# Fitting a nanobody to a patch of helix and strand

A binder for this site has to cover greasy side chains on a helix and the neighboring strands while coping with the charges and amides around them. Burying hydrocarbon is favorable, but burying a polar group without a partner has a cost. The target is a dinitrogenase iron-molybdenum cofactor biosynthesis protein from the Terrabacteria group.

Target sequence: MRIAIPVQNNTKDTKVSTSFGRSPYFLIFDIKENVTQYIVNTAKDAQGGAGIKASQIIIDNKADVVITPQCGNNAYEVLKEAGIEVLESKGDIVEKNIIYYQNQKLNSLTDVHAGFHGAK

Starting nanobody: QVQLVESGGGSVQAGGSLRLSCAASGTTVSKVYMGWFRQAPGKEREGVAALSNDGRTTYYADSVKGRFTVSLDNAKNTVYLQMNSLKPEDTALYYCAAVYTFFDIGLDAEDYAYWGQGTQVTVSA

Here is the predicted structure of the unmutated complex.
């Protein structure tokens, strides 16, 4: 089980990024191995399609779950088609969101995002 | 799936000692952050002791410092709570808890995800 989170920087005290497609980094946490990686998000500087390109980076890093405050409709559809669960973050503390996931306290983005991209 | 089973609870007179065990399965104790919690009737669950996944960092509630020691045994996949100089106020249901994290966490029960069923400790005056 690999969790991907858009994050502001590549340090242990980093915060959840408010942008998915243009976040500076993605944190990848392998839950069972307790291994953390920080991936530079090369999509952040794309002139267009940053969300789709970022979604491909997530897929290439074999994430099973994305925890994010928001996600554009096109990015969401790419992730969903790849079988990746997309959950809405609660606050900007990375550690808390990883704990919320393990406690089943996070809602699917489709369950709460009236007025957000990615509604189905 | 992570499973935790506590044992070693019982009744003891004040001043006595008990050792609690928490056997883990579905993970190894080196991959989770582990904690001991307790709940007396009518009270909130409180943190007692915690151990980092590498066994090098420990946290203790002020009420138990110097009396309780947390440790782990990787070979038995088990975490222990040695409780010395027990007092009637230590009477509670004791729980082992675990979570996957790469951060140091303390004694806040909300930061733990997997819980055992508990083992009763009763300390008579």
């Amino acid at each position: 089980m690999r969790i991907a989170i858009p994050v502001q920087n590549n340090t242990k005290d980093t915060k959840v990024s408010t942008s998915f497609g243009r976040s500076p980094y993605f944190l990848i946490f392998d839950i069972k191995e307790n291994v953390t990686q920080y991936i530079v998000n090369t999509a952040k500087d794309a002139q267009g399609g940053a969300g789709i390109k970022a979604s491909q980076i997530i897929i290439d890093n074999k994430a099973d779950v994305v925890i994010t405050p928001q996600c554009g409709n096109n990015a969401y559809e790419v992730l969903k088609e790849a079988g990746i669960e997309v959950l809405e973050s609660k606050g900007d503390i990375v550690e808390k969101n990883i704990i919320y996931y393990q406690n089943q306290k996070l809602n699917s983005l489709t369950d709460v995002h009236a007025g957000f991209h990615g509604a189905k | 799936q992570v499973q935790l089973v506590e044992s070693g609870g019982g009744s003891v007179q004040a001043g006595g000692s008990l050792r609690l065990s928490c056997a883990a399965s579905g993970t190894t104790v080196s991959k989770v952050y582990m904690g001991w919690f307790r709940q007396a009737p009518g009270k909130e669950r409180e943190g007692v002791a915690a151990l980092s996944n590498d066994g090098r960092t420990t946290y203790y509630a002020d009420s138990v410092k110097g009396r309780f020691t947390v440790s782990l045994d990787n070979a038995k996949n088990t975490v222990y709570l040695q409780m010395n100089s027990l007092k009637p106020e230590d009477t509670a249901l004791y729980y082992c808890a675990a979570v996957y994290t790469f951060f140091d966490i303390g004694l806040d029960a909300e930061d733990y995800a997997y819980w055992g069923q508990g083992t009763q400790v009763t300390v008579s005056a």

Numbering runs sequentially along each chain, not by an antibody scheme. All structures are predictions, and every outcome rests on a computed interface score that no experiment has confirmed. Each trial alters the working design, the best one so far.

## Trial 1: T101W/D111Y

With T101W/D111Y in CDR3, predicted affinity is much lower. Binder T101 only grazes the target's F29, N34 and E95, while D111 forms a salt bridge with target K96 and touches target I99. The variant cannot be placed reliably. Two bulky rings may crowd the interface, though neither is tested alone.

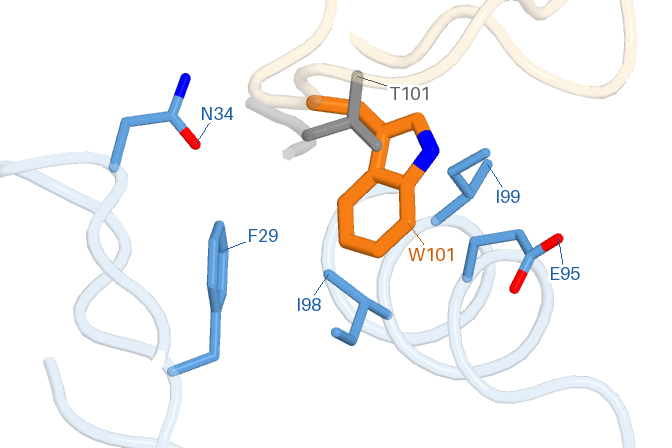
T101W near target F29, N34, E95, I98 and I99, with the old side chain gray, the new one orange and target residues blue. Here and below, any dashes link polar atoms that lie close in one sampled model; the description keeps to bonds found in a majority of the models.

## Trial 2: Y100E/D111N/Y112G

The CDR3 combination Y100E/D111N/Y112G is far inferior by the score. Binder Y100 lies against the target's F29, I31 and Q102, and the backbone at Y112 hydrogen-bonds to target N103. No dependable binding geometry emerges. Putting a charge on that greasy patch is a plausible cause, but the other changes could contribute.

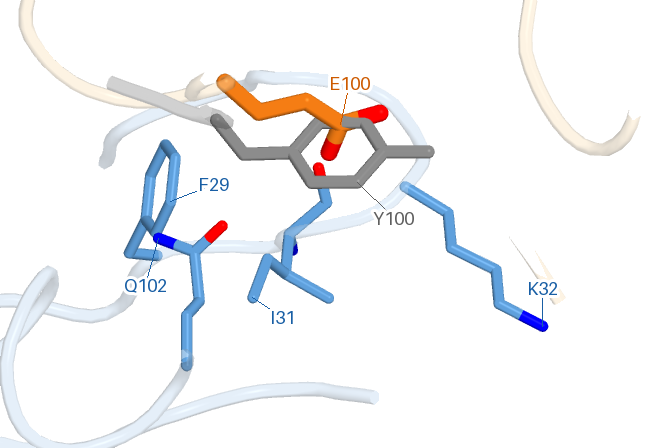
Y100E laid onto the earlier pose, beside target F29, I31, K32 and Q102.

## Trial 3: N53Y/F102I/A113Y

N53Y/F102I/A113Y gives lower predicted affinity, and the nanobody sits differently. In CDR2, position 53 loses its faint contact with target N34. In CDR3, F102 covers the target's F29, T36 and I98, whereas isoleucine meets F29 and N34. Binder Y113 trades alanine's contact with target Q102 for the target's Y100, N103 and K105, apparently without making up the loss.

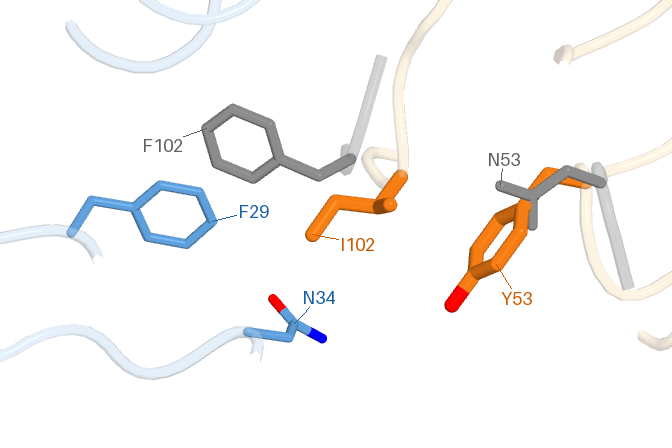
F102I and N53Y with target F29 and N34, the old binder laid onto the new pose.

## Trial 4: D111P/Y112E

Predicted affinity drops sharply with D111P/Y112E. These CDR3 positions supply the salt bridge to target K96 and the backbone hydrogen bond to target N103. Proline restricts the backbone and might distort this stretch, but the variant's placement is too uncertain to tell.

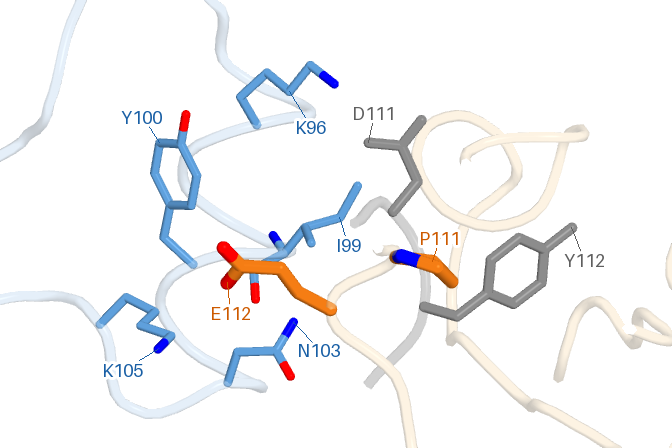
Y112E and D111P laid onto the earlier pose, near target K96, I99, Y100, N103 and K105.

## Trial 5: T101N/Y114F

T101N/Y114F, both in CDR3, is inferior by the score. Binder N101 gains a backbone hydrogen bond to target N34, F102 now reaches target V94, and F114 brushes target Q102 as tyrosine did. These contacts do not explain the decline.

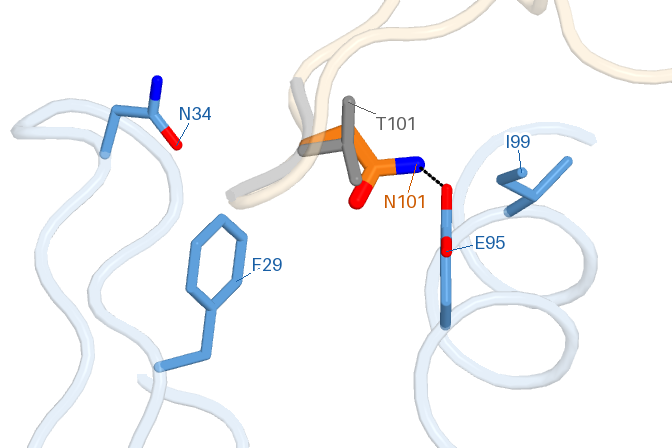
T101N among target F29, N34, E95 and I99.

## Trial 6: Y100I/F102I

For Y100I/F102I, predicted affinity is far lower. Both original CDR3 rings rest on target F29, with Y100 extending to target I31 and F102 to target I98. The variant finds no trustworthy arrangement. Isoleucine is hydrophobic too, but its branched shape probably cannot replace a broad, flat face.

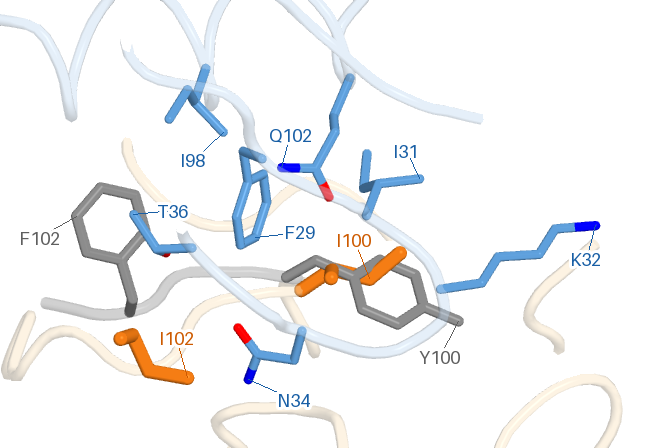
F102I and Y100I laid onto the earlier pose, with target F29, I31, K32, N34, T36, I98 and Q102.

## Trial 7: N53P/F102I

N53P/F102I is also much inferior by the score, and its position on the target is unresolved. Binder N53 only skims target N34, so losing the F102 ring from the target's F29, T36 and I98 looks more serious. Every variant containing F102I has fared poorly, although here proline could also disturb CDR2.

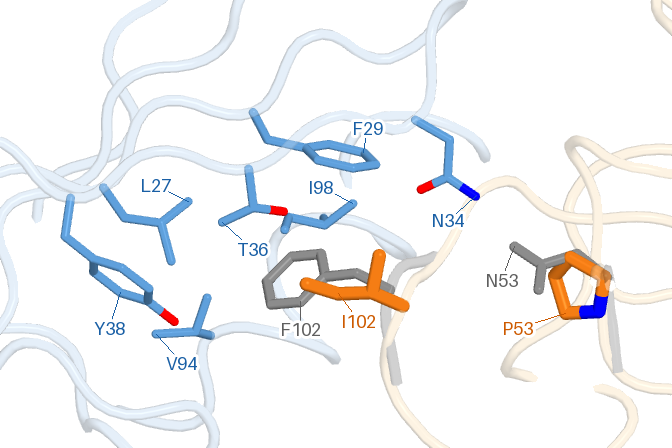
F102I and N53P laid onto the earlier pose, with target L27, F29, N34, T36, Y38, V94 and I98.

## Trial 8: T101A

T101A alone gives higher predicted affinity and joins the working design. Alanine still grazes the target's F29 and N34, but no longer E95. Nearby, binder F103 leaves target K12 and settles against the helix residues I98 and I99. A smaller side chain may let CDR3 seat more snugly, which would fit the poor showing of the tryptophan and asparagine variants.

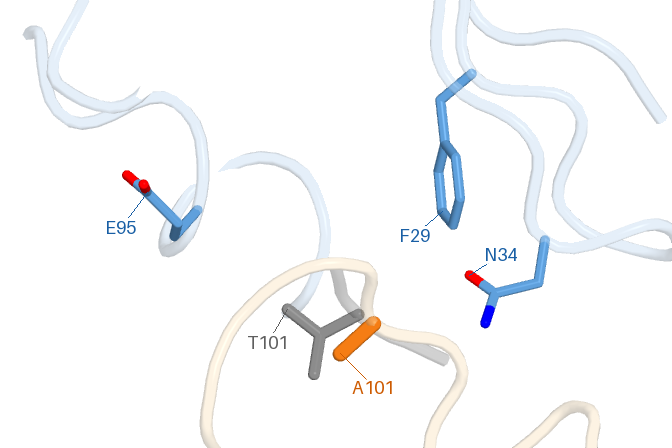
T101A beside target F29, N34 and E95.

## Trial 9: Y100G

Y100G lowers predicted affinity steeply. Glycine keeps the backbone hydrogen bond to target Q102 but gives up the ring's packing against the target's F29, I31 and Q102. This single change shows that the binder's side chain matters, presumably for the surface it buries.

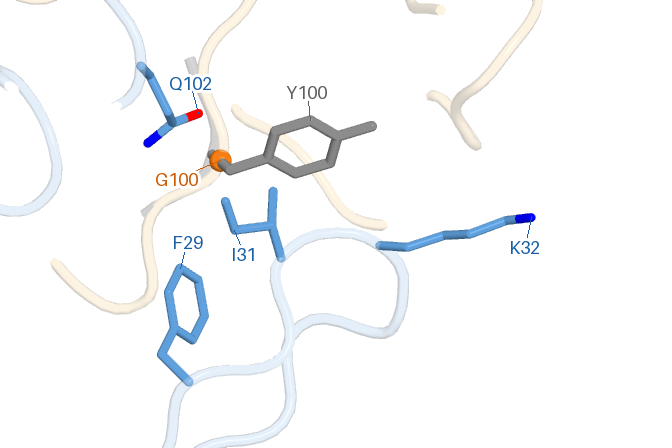
Y100G with target F29, I31, K32 and Q102.

## Trial 10: R56S

R56S leaves the score essentially unchanged. Neither arginine nor serine at this CDR2 position makes a lasting contact with the target, so the charge seems to matter little. The working design keeps R56.

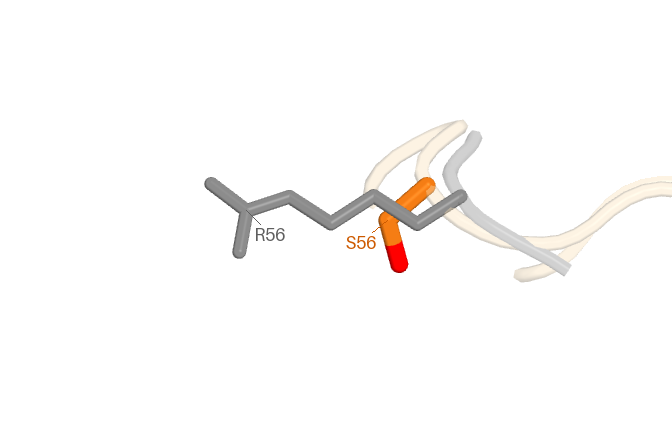
R56S, with no target residue close enough to draw.

## Trial 11: K31R/V99I/D111N

K31R/V99I/D111N is superior by the score, and all three changes are carried forward. In CDR1, R31 keeps lysine's salt bridge to target E33, leans on target K32 and hydrogen-bonds to its backbone. In CDR3, valine at 99 only brushes target Q102, while the larger isoleucine presses against both Q102 and the target's own I99.

Binder N111 loses the salt bridge to target K96 but stays against target I99, which binder I105 now also meets. Fuller coverage of the helix may outweigh an exposed ion pair, though no single change can take the credit.

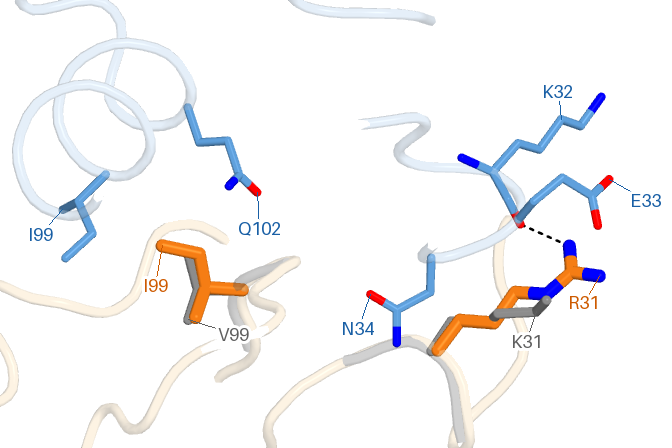
K31R and V99I with target K32, E33, N34, I99 and Q102.

## Trial 12: I99V/A109E/N111D

With I99V/A109E/N111D in CDR3, predicted affinity is much lower. D111 restores the salt bridge to target K96, but binder V99 and I105 both lose hold of target I99. Position 109 stays clear of the target either way. The ion pair appears not to compensate for thinner packing, although the added glutamate could play a part.

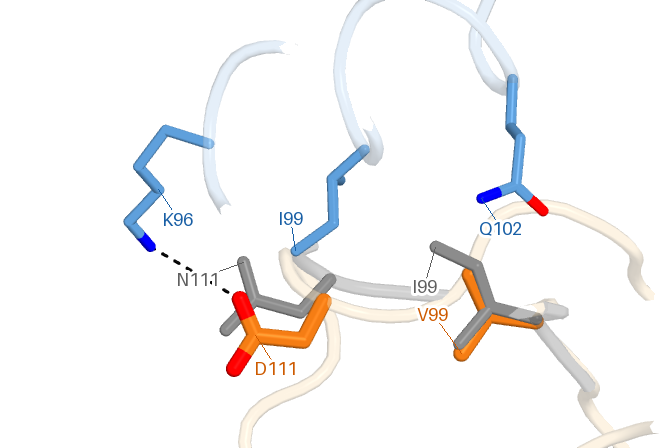
N111D and I99V near target K96, I99 and Q102.

## Trial 13: I99V/A101T

I99V/A101T proves far inferior by the score. Binder V99 makes only glancing contact with the target's I99 and Q102. With threonine back at 101, binder F103 slips from the target's I98 and I99 toward K12 and V94, and R31 stops leaning on target K32. The F103 shift largely reverses trial 8, suggesting that position 101 influences where this ring sits.

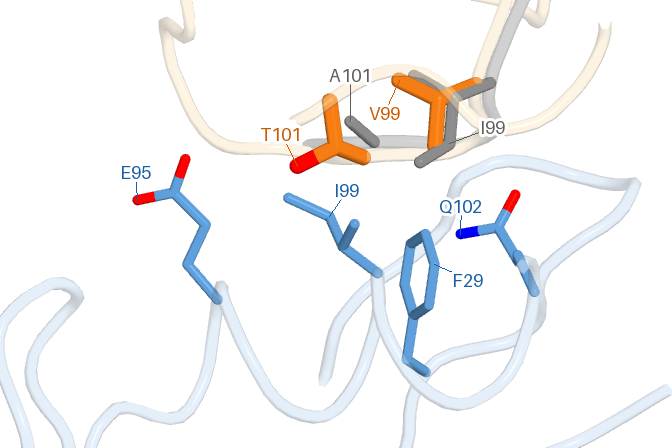
I99V and A101T with target F29, E95, I99 and Q102.

## Trial 14: Y100L

Under Y100L, predicted affinity falls a long way. Tyrosine spans the target's F29, I31 and Q102, whereas the leucine variant has no credible placement. Together with the glycine result, this suggests that the patch needs a ring's shape and reach as well as hydrophobicity.

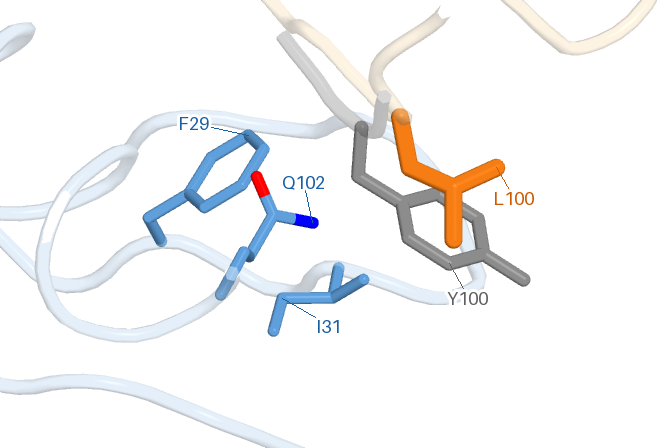
Y100L beside target F29, I31 and Q102.

## Trial 15: M34K/F102W

M34K/F102W is superior by the score and becomes the working design. In CDR3, W102 keeps phenylalanine's contacts with the target's F29, T36 and I98 and adds L27 and V94, spanning strand and helix. Binder R31 no longer rests on target K32. Position 34, in CDR1, does not engage the target as either residue, so the larger ring is the likelier cause, though it is not tested alone.

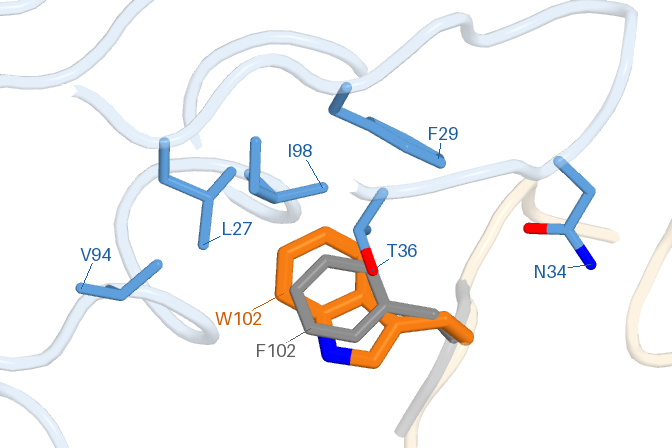
F102W among target L27, F29, N34, T36, V94 and I98.

## Trial 16: I99K/Y100F/F103L

Predicted affinity is far lower for I99K/Y100F/F103L, which yields no reliable complex. In CDR3, lysine brings a charge where isoleucine met target I99, position 100 loses its hydroxyl, and leucine replaces the ring lying on the target's E95, I98 and I99. Any of these could be responsible.

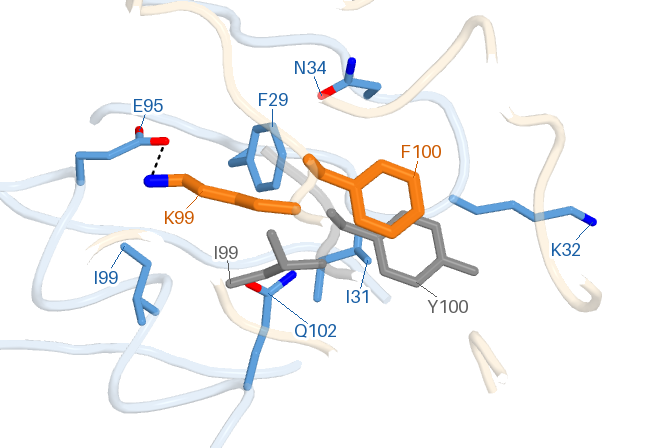
Y100F and I99K laid onto the earlier pose, near target F29, I31, K32, N34, E95, I99 and Q102.

## What this target wants

The best design comes from trial 15 and carries K31R/M34K/V99I/T101A/F102W/D111N. It is far superior to the start by the score, and its interface is predicted with confidence.

Final nanobody: QVQLVESGGGSVQAGGSLRLSCAASGTTVSRVYKGWFRQAPGKEREGVAALSNDGRTTYYADSVKGRFTVSLDNAKNTVYLQMNSLKPEDTALYYCAAIYAWFDIGLDAENYAYWGQGTQVTVSA

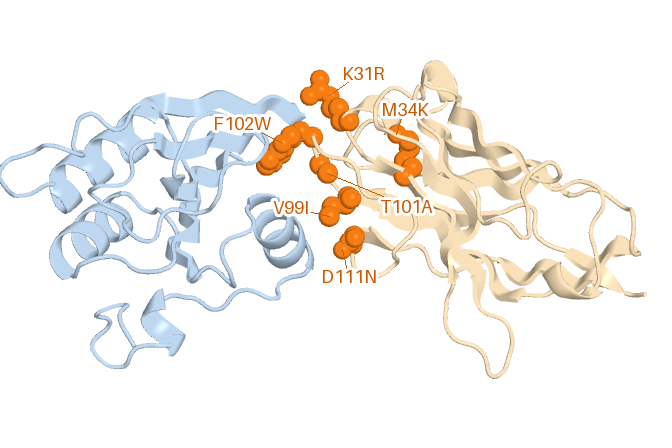
The final complex, with the target pale blue, the binder pale orange and side chains that differ from the start as orange spheres.

The predictions favor an interface carried by CDR3 rings: tyrosine at 100 on the target's F29, I31 and Q102, tryptophan at 102 between strand and helix, and phenylalanine at 103 along the helix. A small alanine suits position 101. Isoleucines at 99 and 105, with a neutral asparagine at 111, cover target I99. At the polar rim, binder R31 pairs with target E33, and backbone hydrogen bonds link binder positions 100, 101 and 112 to target Q102, N34 and N103, respectively.

They disfavor glycine or leucine at 100 and, on the less direct evidence of combined changes, isoleucine at 102, bulk at 101, valine or lysine at 99, and proline at 111. The salt bridge to target K96 appears expendable when the helix is well covered.